# Side-chain recognition between a minibinder and a bacterial methyltransferase

The target was a class I SAM-dependent methyltransferase from *Pseudomonas aeruginosa*.

Target sequence: MTATEQIMALLERWDRQQEGYIRQREERYEAMFQLLEDLFGRDGRFTAIDAACGPGSLGRRLLERFPAARVVALDADVMLLEIARTALAGFAERVRVVECDLTDPGWTERVAEARESLAGERPAALLSSTALHWLSPAELAGFYAQAGELLAPGGVLLNADHMRYYRRWLGLADLSLTP

Starting binder: SELQEAIEEFEEAMEDFFEYQEKLEKAEEEGDPDEEEILAALDVRHEKVVAALEKLLKVYKEEEQQ

A model of the two together, with the target as the first chain:
């Protein structure tokens, strides 16, 4: 088998087998983004926090979907942040990528500094897909209290991994959870 | 060779991703509380596959021009 034939076989296999993964990710992100669109409008000018952003996929899709939005992306893992900086490079005017540990109470100051450099408004949304289930109950309570102080009035916190916790924590603004 | 090493890196990244994809499928079937951690690990592995592919295509194009 030539190198060209080997590469083509691998690409065909990759394309075929990742389809389920792509669909699953799109459904999760679409649910979050539909809520944001309902709250702020597709052309809305708002600032969102991508908490524990990993490789930056959530923040990138948000910036693609909402042309006037800004993102502050946070993660403690420097290797993931290098991937995120690459993925987000095309949005340099609307994104800041920040190395930050969510268990460190100083994370809100790091967000405030990044937001000021974007000339951004007080955050209207905090989004996470995975990070919050790794926090202890005490750490999680502290994080929600700090998020509540950081978010603008009417701001929302959306955690796809912990949907049953959203209503308790947001006293701030998750009005979409009304009966 | 550099090309063969890039091919192997891409294939290894793919196999790692597929392993976690299978873990996710099993976790969904069984209601495993680790499902969300597995999905996060799968997201990371997806980005690593993309990076390996970009490197492979760059190396392939360079060697084609020799």

All structures and binding outcomes here were predicted from computer models of the interface, and none was measured.

## 1. L3E/F17Q/L53A

The first candidate, L3E/F17Q/L53A, was predicted to impair binding relative to the starting design, which remained the reference. Binder Phe17 had rested against target Trp14 and Tyr21, Leu53 had met target Leu11, and Leu3 had only grazed the surface. The candidate could not be placed reliably. Lost nonpolar contact was a plausible cause, though no single swap could be blamed.

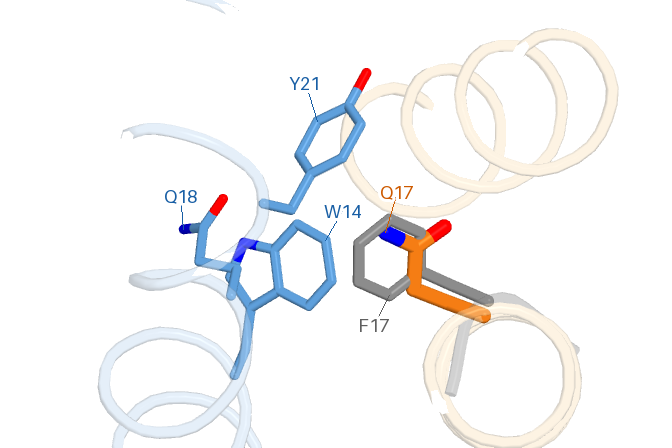
F17Q overlaid on the earlier pose, with the old side chain gray, the new one orange, and target Trp14, Gln18 and Tyr21 blue. Each close-up shows one of several predicted models, with close polar atoms joined by dashes; the discussion ignores those that don't recur across predictions.

## 2. E54F

E54F was predicted to improve binding greatly and became the reference. In the binder's second helix, Glu54 had lacked a steady partner, whereas phenylalanine lay against target Met79, Glu82 and Ile83. The ring probably helped by covering the greasy methionine and isoleucine side chains. Elsewhere, binder Phe10 reached target Trp14, and binder Glu35 reached target Tyr165.

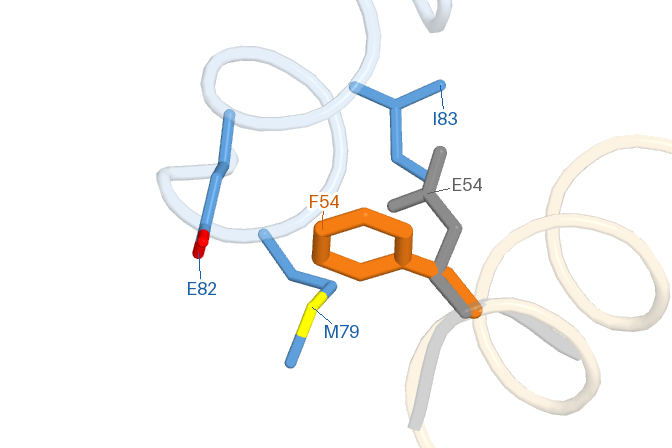
E54F beside target Met79, Glu82 and Ile83, with the old binder overlaid on the new pose.

## 3. L56R

L56R was predicted to impair binding severely and was discarded. Binder Leu56 had nestled against target Ile7, and with arginine no dependable pose emerged. A long, charged side chain was presumably a poor partner for that hydrocarbon surface.

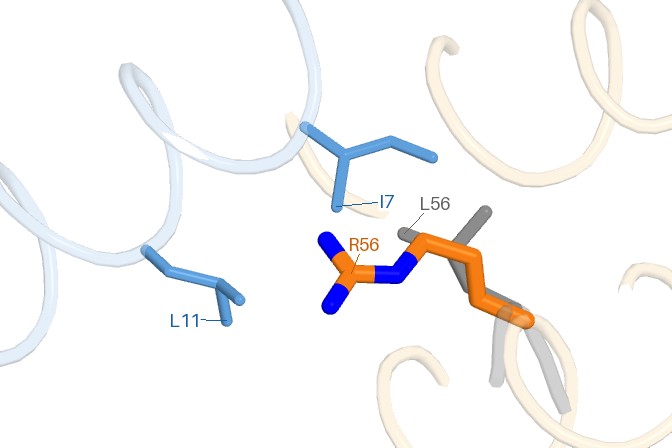
L56R overlaid on the earlier pose near target Ile7 and Leu11.

## 4. F17Y

With F17Y, predicted binding was heavily impaired, so the reference stood. Phe17, in the binder's first helix, had fitted among target Trp14, Gln18 and Tyr21. Tyrosine added only a hydroxyl, yet left the binding arrangement uncertain. The site may have lacked room or a hydrogen-bond partner for that group.

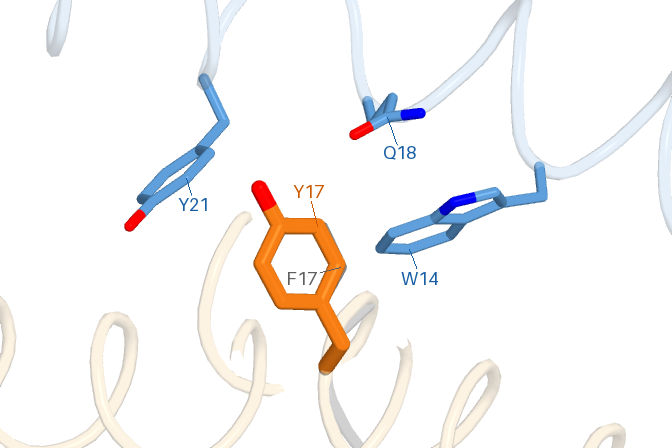
F17Y overlaid on the earlier pose among target Trp14, Gln18 and Tyr21.

## 5. F17L/L24I/L56Q

The candidate F17L/L24I/L56Q was predicted to impair binding sharply and was set aside without a credible pose. It removed the binder's ring beside target Trp14 and Tyr21 and made the partner of target Ile7 polar, either of which could have mattered. Binder Leu24 had merely brushed target Gln24.

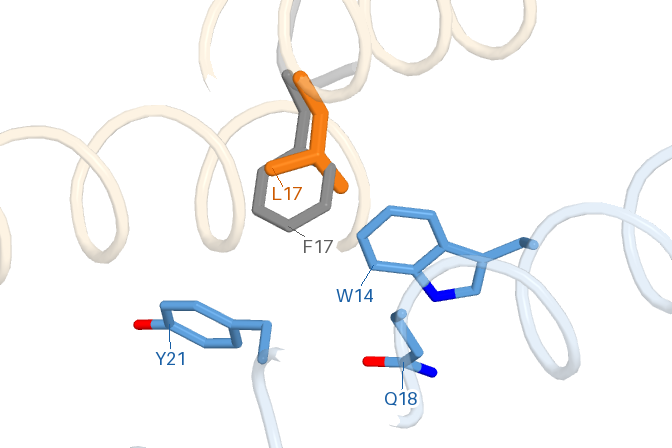
F17L overlaid on the earlier pose beside target Trp14, Gln18 and Tyr21.

## 6. H46R

A large impairment of binding was predicted for H46R, and histidine was kept. Binder His46 had leaned on target Trp14 and Tyr21 while hydrogen-bonding to target Gln18. The arginine candidate found no convincing placement, perhaps because its flexible chain could not reproduce the compact ring's combination of packing and polar contact.

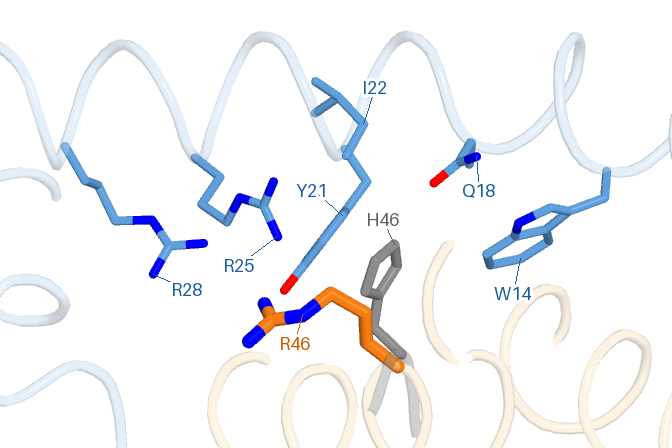
H46R overlaid on the earlier pose near target Trp14, Gln18 and Tyr21.

## 7. F18I/E28K/E36D

F18I/E28K/E36D was predicted to improve binding, and all three swaps entered the reference. Binder Ile18 retained contact with target Gln17 but gave up phenylalanine's contacts with Arg13 and Trp14. Binder Lys28 kept the hydrogen bond to target Gln24 while losing the salt bridge to Arg164. That arginine paired instead with binder Asp36, whose predecessor had only skimmed target His133 and His162.

Nearby, binder Ala40 gained target Trp134, while binder Phe10, Met14 and Glu35 lost some packing. The relocated salt bridge may have helped, but the swaps were not tested separately.

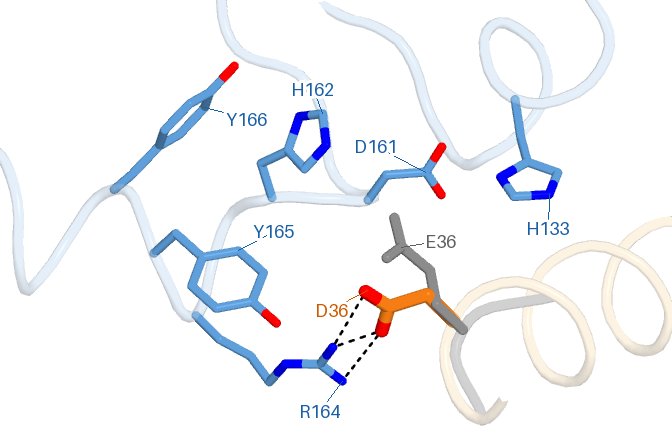
E36D near target His133, His162 and Arg164.

## 8. E47A

E47A left predicted binding essentially unchanged and was not adopted. Binder Glu47 had touched target Pro55 and Leu80, and alanine kept only Leu80. Neither the charge nor the proline contact appeared to contribute much.

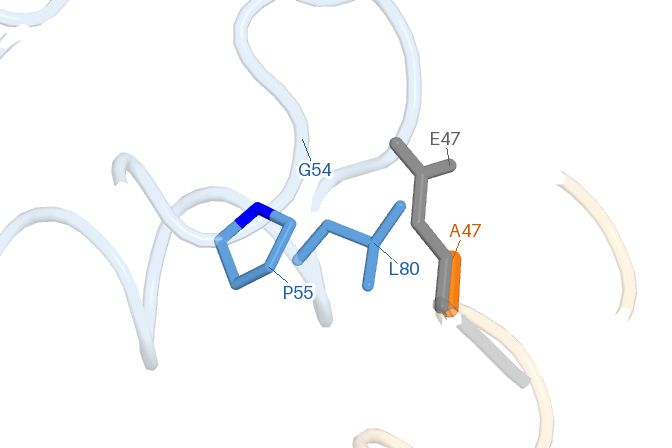
E47A beside target Gly54, Pro55 and Leu80.

## 9. F17L

On its own, F17L was predicted to impair binding markedly, and the reference was retained. Binder Phe17 had contacted target Trp14, Gln17, Gln18 and Tyr21, whereas leucine yielded no trustworthy pose. Together with the tyrosine result, this suggested a need for a flat, nonpolar ring rather than hydrophobicity alone.

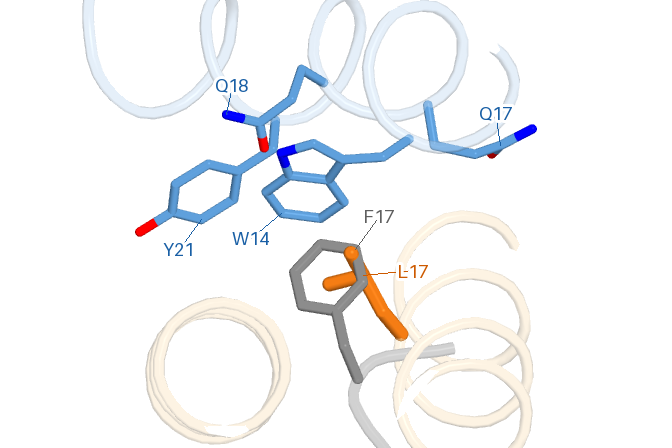
F17L among target Trp14, Gln17, Gln18 and Tyr21.

## 10. I18D

I18D was predicted to impair binding drastically and was dropped. Binder Ile18 had packed against target Gln17, and the aspartate candidate's position was unresolved. Since both phenylalanine and isoleucine had been accommodated, the cost may have come from partly burying a charge or from aspartate's weak helix-forming tendency.

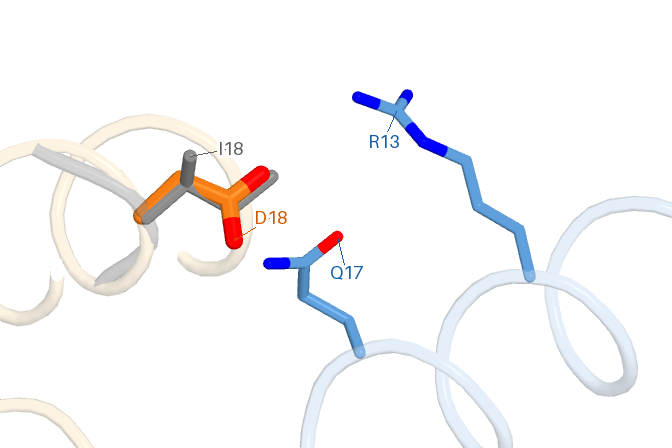
I18D overlaid on the earlier pose near target Arg13 and Gln17.

## 11. A40T

The prediction for A40T was impaired binding, so alanine stayed. Binder Ala40 had tucked against target Thr130, His133 and Trp134. Threonine kept His133 and hydrogen-bonded to target Asp161, but lost the other two. Binder Asp36 gained a hydrogen bond to target His162, while binder Asp43 lost its bond to Thr130 and approached the like-charged Asp161. The branched side chain seemed too bulky for the original fit.

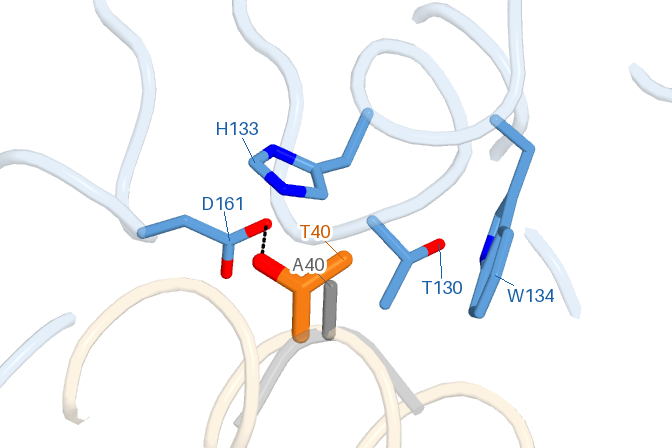
A40T among target Thr130, His133, Trp134 and Asp161.

## 12. D43G/H46N/Q65A

D43G/H46N/Q65A was predicted to impair binding substantially and was rejected. Binder Asp43 had hydrogen-bonded to target Tyr21 and Thr130 and formed a salt bridge with Arg28, all of which glycine forfeited. Binder Asn46 still met target Trp14 and Tyr21 but lost the bond to Gln18. Position 65 had no lasting contact in either form. Dismantling the polar network was the likely cause, although individual shares remained unknown.

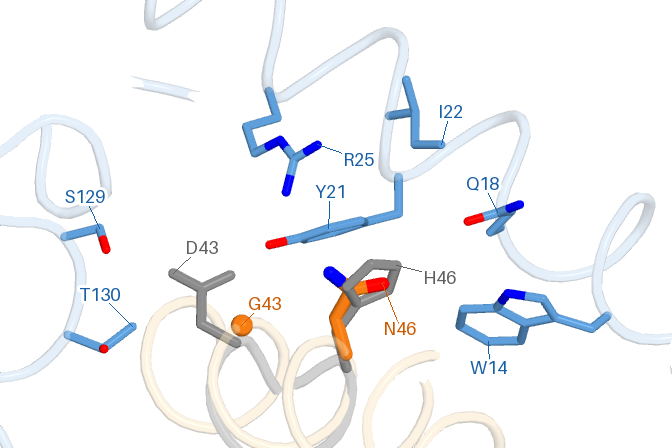
H46N and D43G near target Trp14, Gln18, Tyr21 and Thr130.

## 13. A40G

No appreciable change in binding was predicted for A40G, and the reference stood. Glycine lost alanine's packing and only brushed target His133 and Asp161. Binder Asp43 again lost its bond to target Thr130 and neared Asp161, so those shifts alone were unlikely to explain the threonine result. Smallness appeared to matter most at position 40.

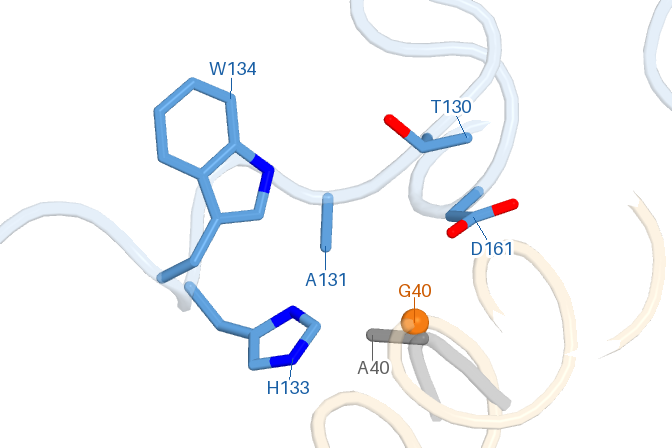
A40G near target Thr130, His133, Trp134 and Asp161.

## 14. L53K

L53K was predicted to improve binding and was carried forward as the reference. Like leucine, binder Lys53 lay against target Leu11, presumably through its hydrocarbon stem. Binder Leu3 gained contact with target Ile7, and binder Phe10 regained Leu11. Those adjustments may have helped, but lysine formed no new salt bridge, and its own contacts did not explain the gain.

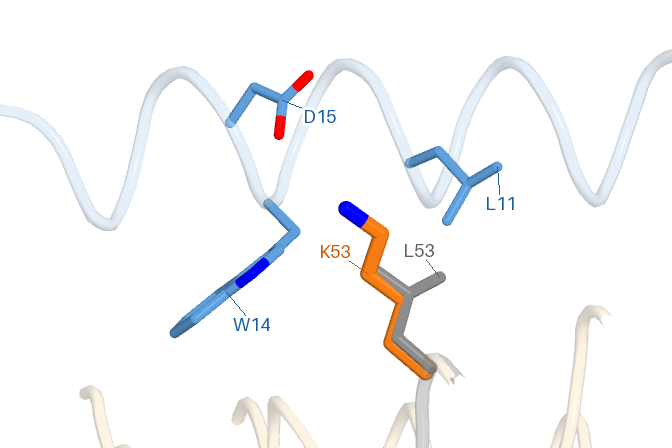
L53K beside target Leu11, Trp14 and Asp15.

## 15. E11H

Predicted binding stayed about level with E11H, which was not kept. Both glutamate and histidine rested on target Leu10, suggesting that this contact did not depend on negative charge. Binder Leu3, Glu37 and Ala40 lost some packing without evident cost.

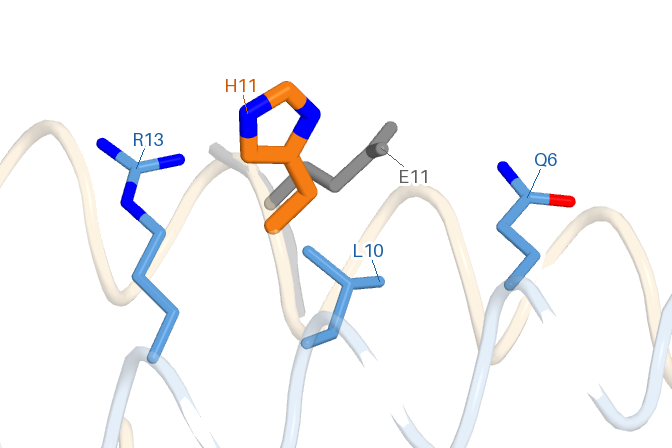
E11H near target Gln6, Leu10 and Arg13.

## 16. D36E/A40Q/D43L

D36E/A40Q/D43L was predicted to impair binding and did not displace the reference. Binder Glu36 touched target His162 instead of pairing with Arg164. Binder Gln40 traded alanine's packing for hydrogen bonds to target Asp161 and the Ala131 backbone. Binder Leu43 kept contact with target Tyr21 but lost aspartate's hydrogen bonds and salt bridge. The new bonds apparently failed to offset the combined losses.

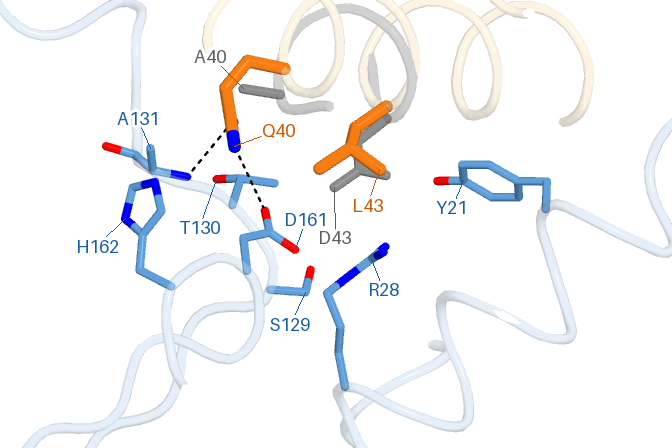
D43L and A40Q near target Tyr21, Arg28, Thr130, Ala131 and Asp161.

## What the target asked of a binder

The best design was candidate 14, carrying F18I/E28K/E36D/L53K/E54F. It had a confidently modelled interface and was predicted to bind far better than the starting design.

Final binder: SELQEAIEEFEEAMEDFIEYQEKLEKAKEEGDPDEDEILAALDVRHEKVVAAKFKLLKVYKEEEQQ

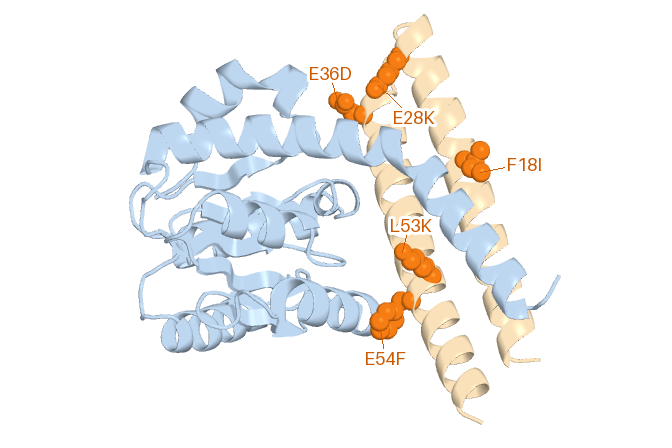
The final complex, with the target pale blue, the binder pale orange and the changed side chains as orange spheres.

The predictions favored phenylalanine at binder position 54, covering target Met79 and Ile83, and at 17, against target Trp14 and Tyr21. They also favored nonpolar partners for target Ile7 and Gln17, supplied by binder Leu56 and Ile18. Lysine was preferred to leucine at 53, beside target Leu11.

Among polar contacts, the models favored binder His46 bonded to target Gln18. Combined swaps lent less direct support to binder Asp43, which linked target Tyr21, Arg28 and Thr130, and to binder Asp36 opposite target Arg164. Position 40 suited a small residue, while 11 and 47 tolerated the swaps tried.

The predictions argued against tyrosine or leucine at 17, aspartate at 18, arginine at 46 or 56, and added bulk at 40, even where it brought a new hydrogen bond.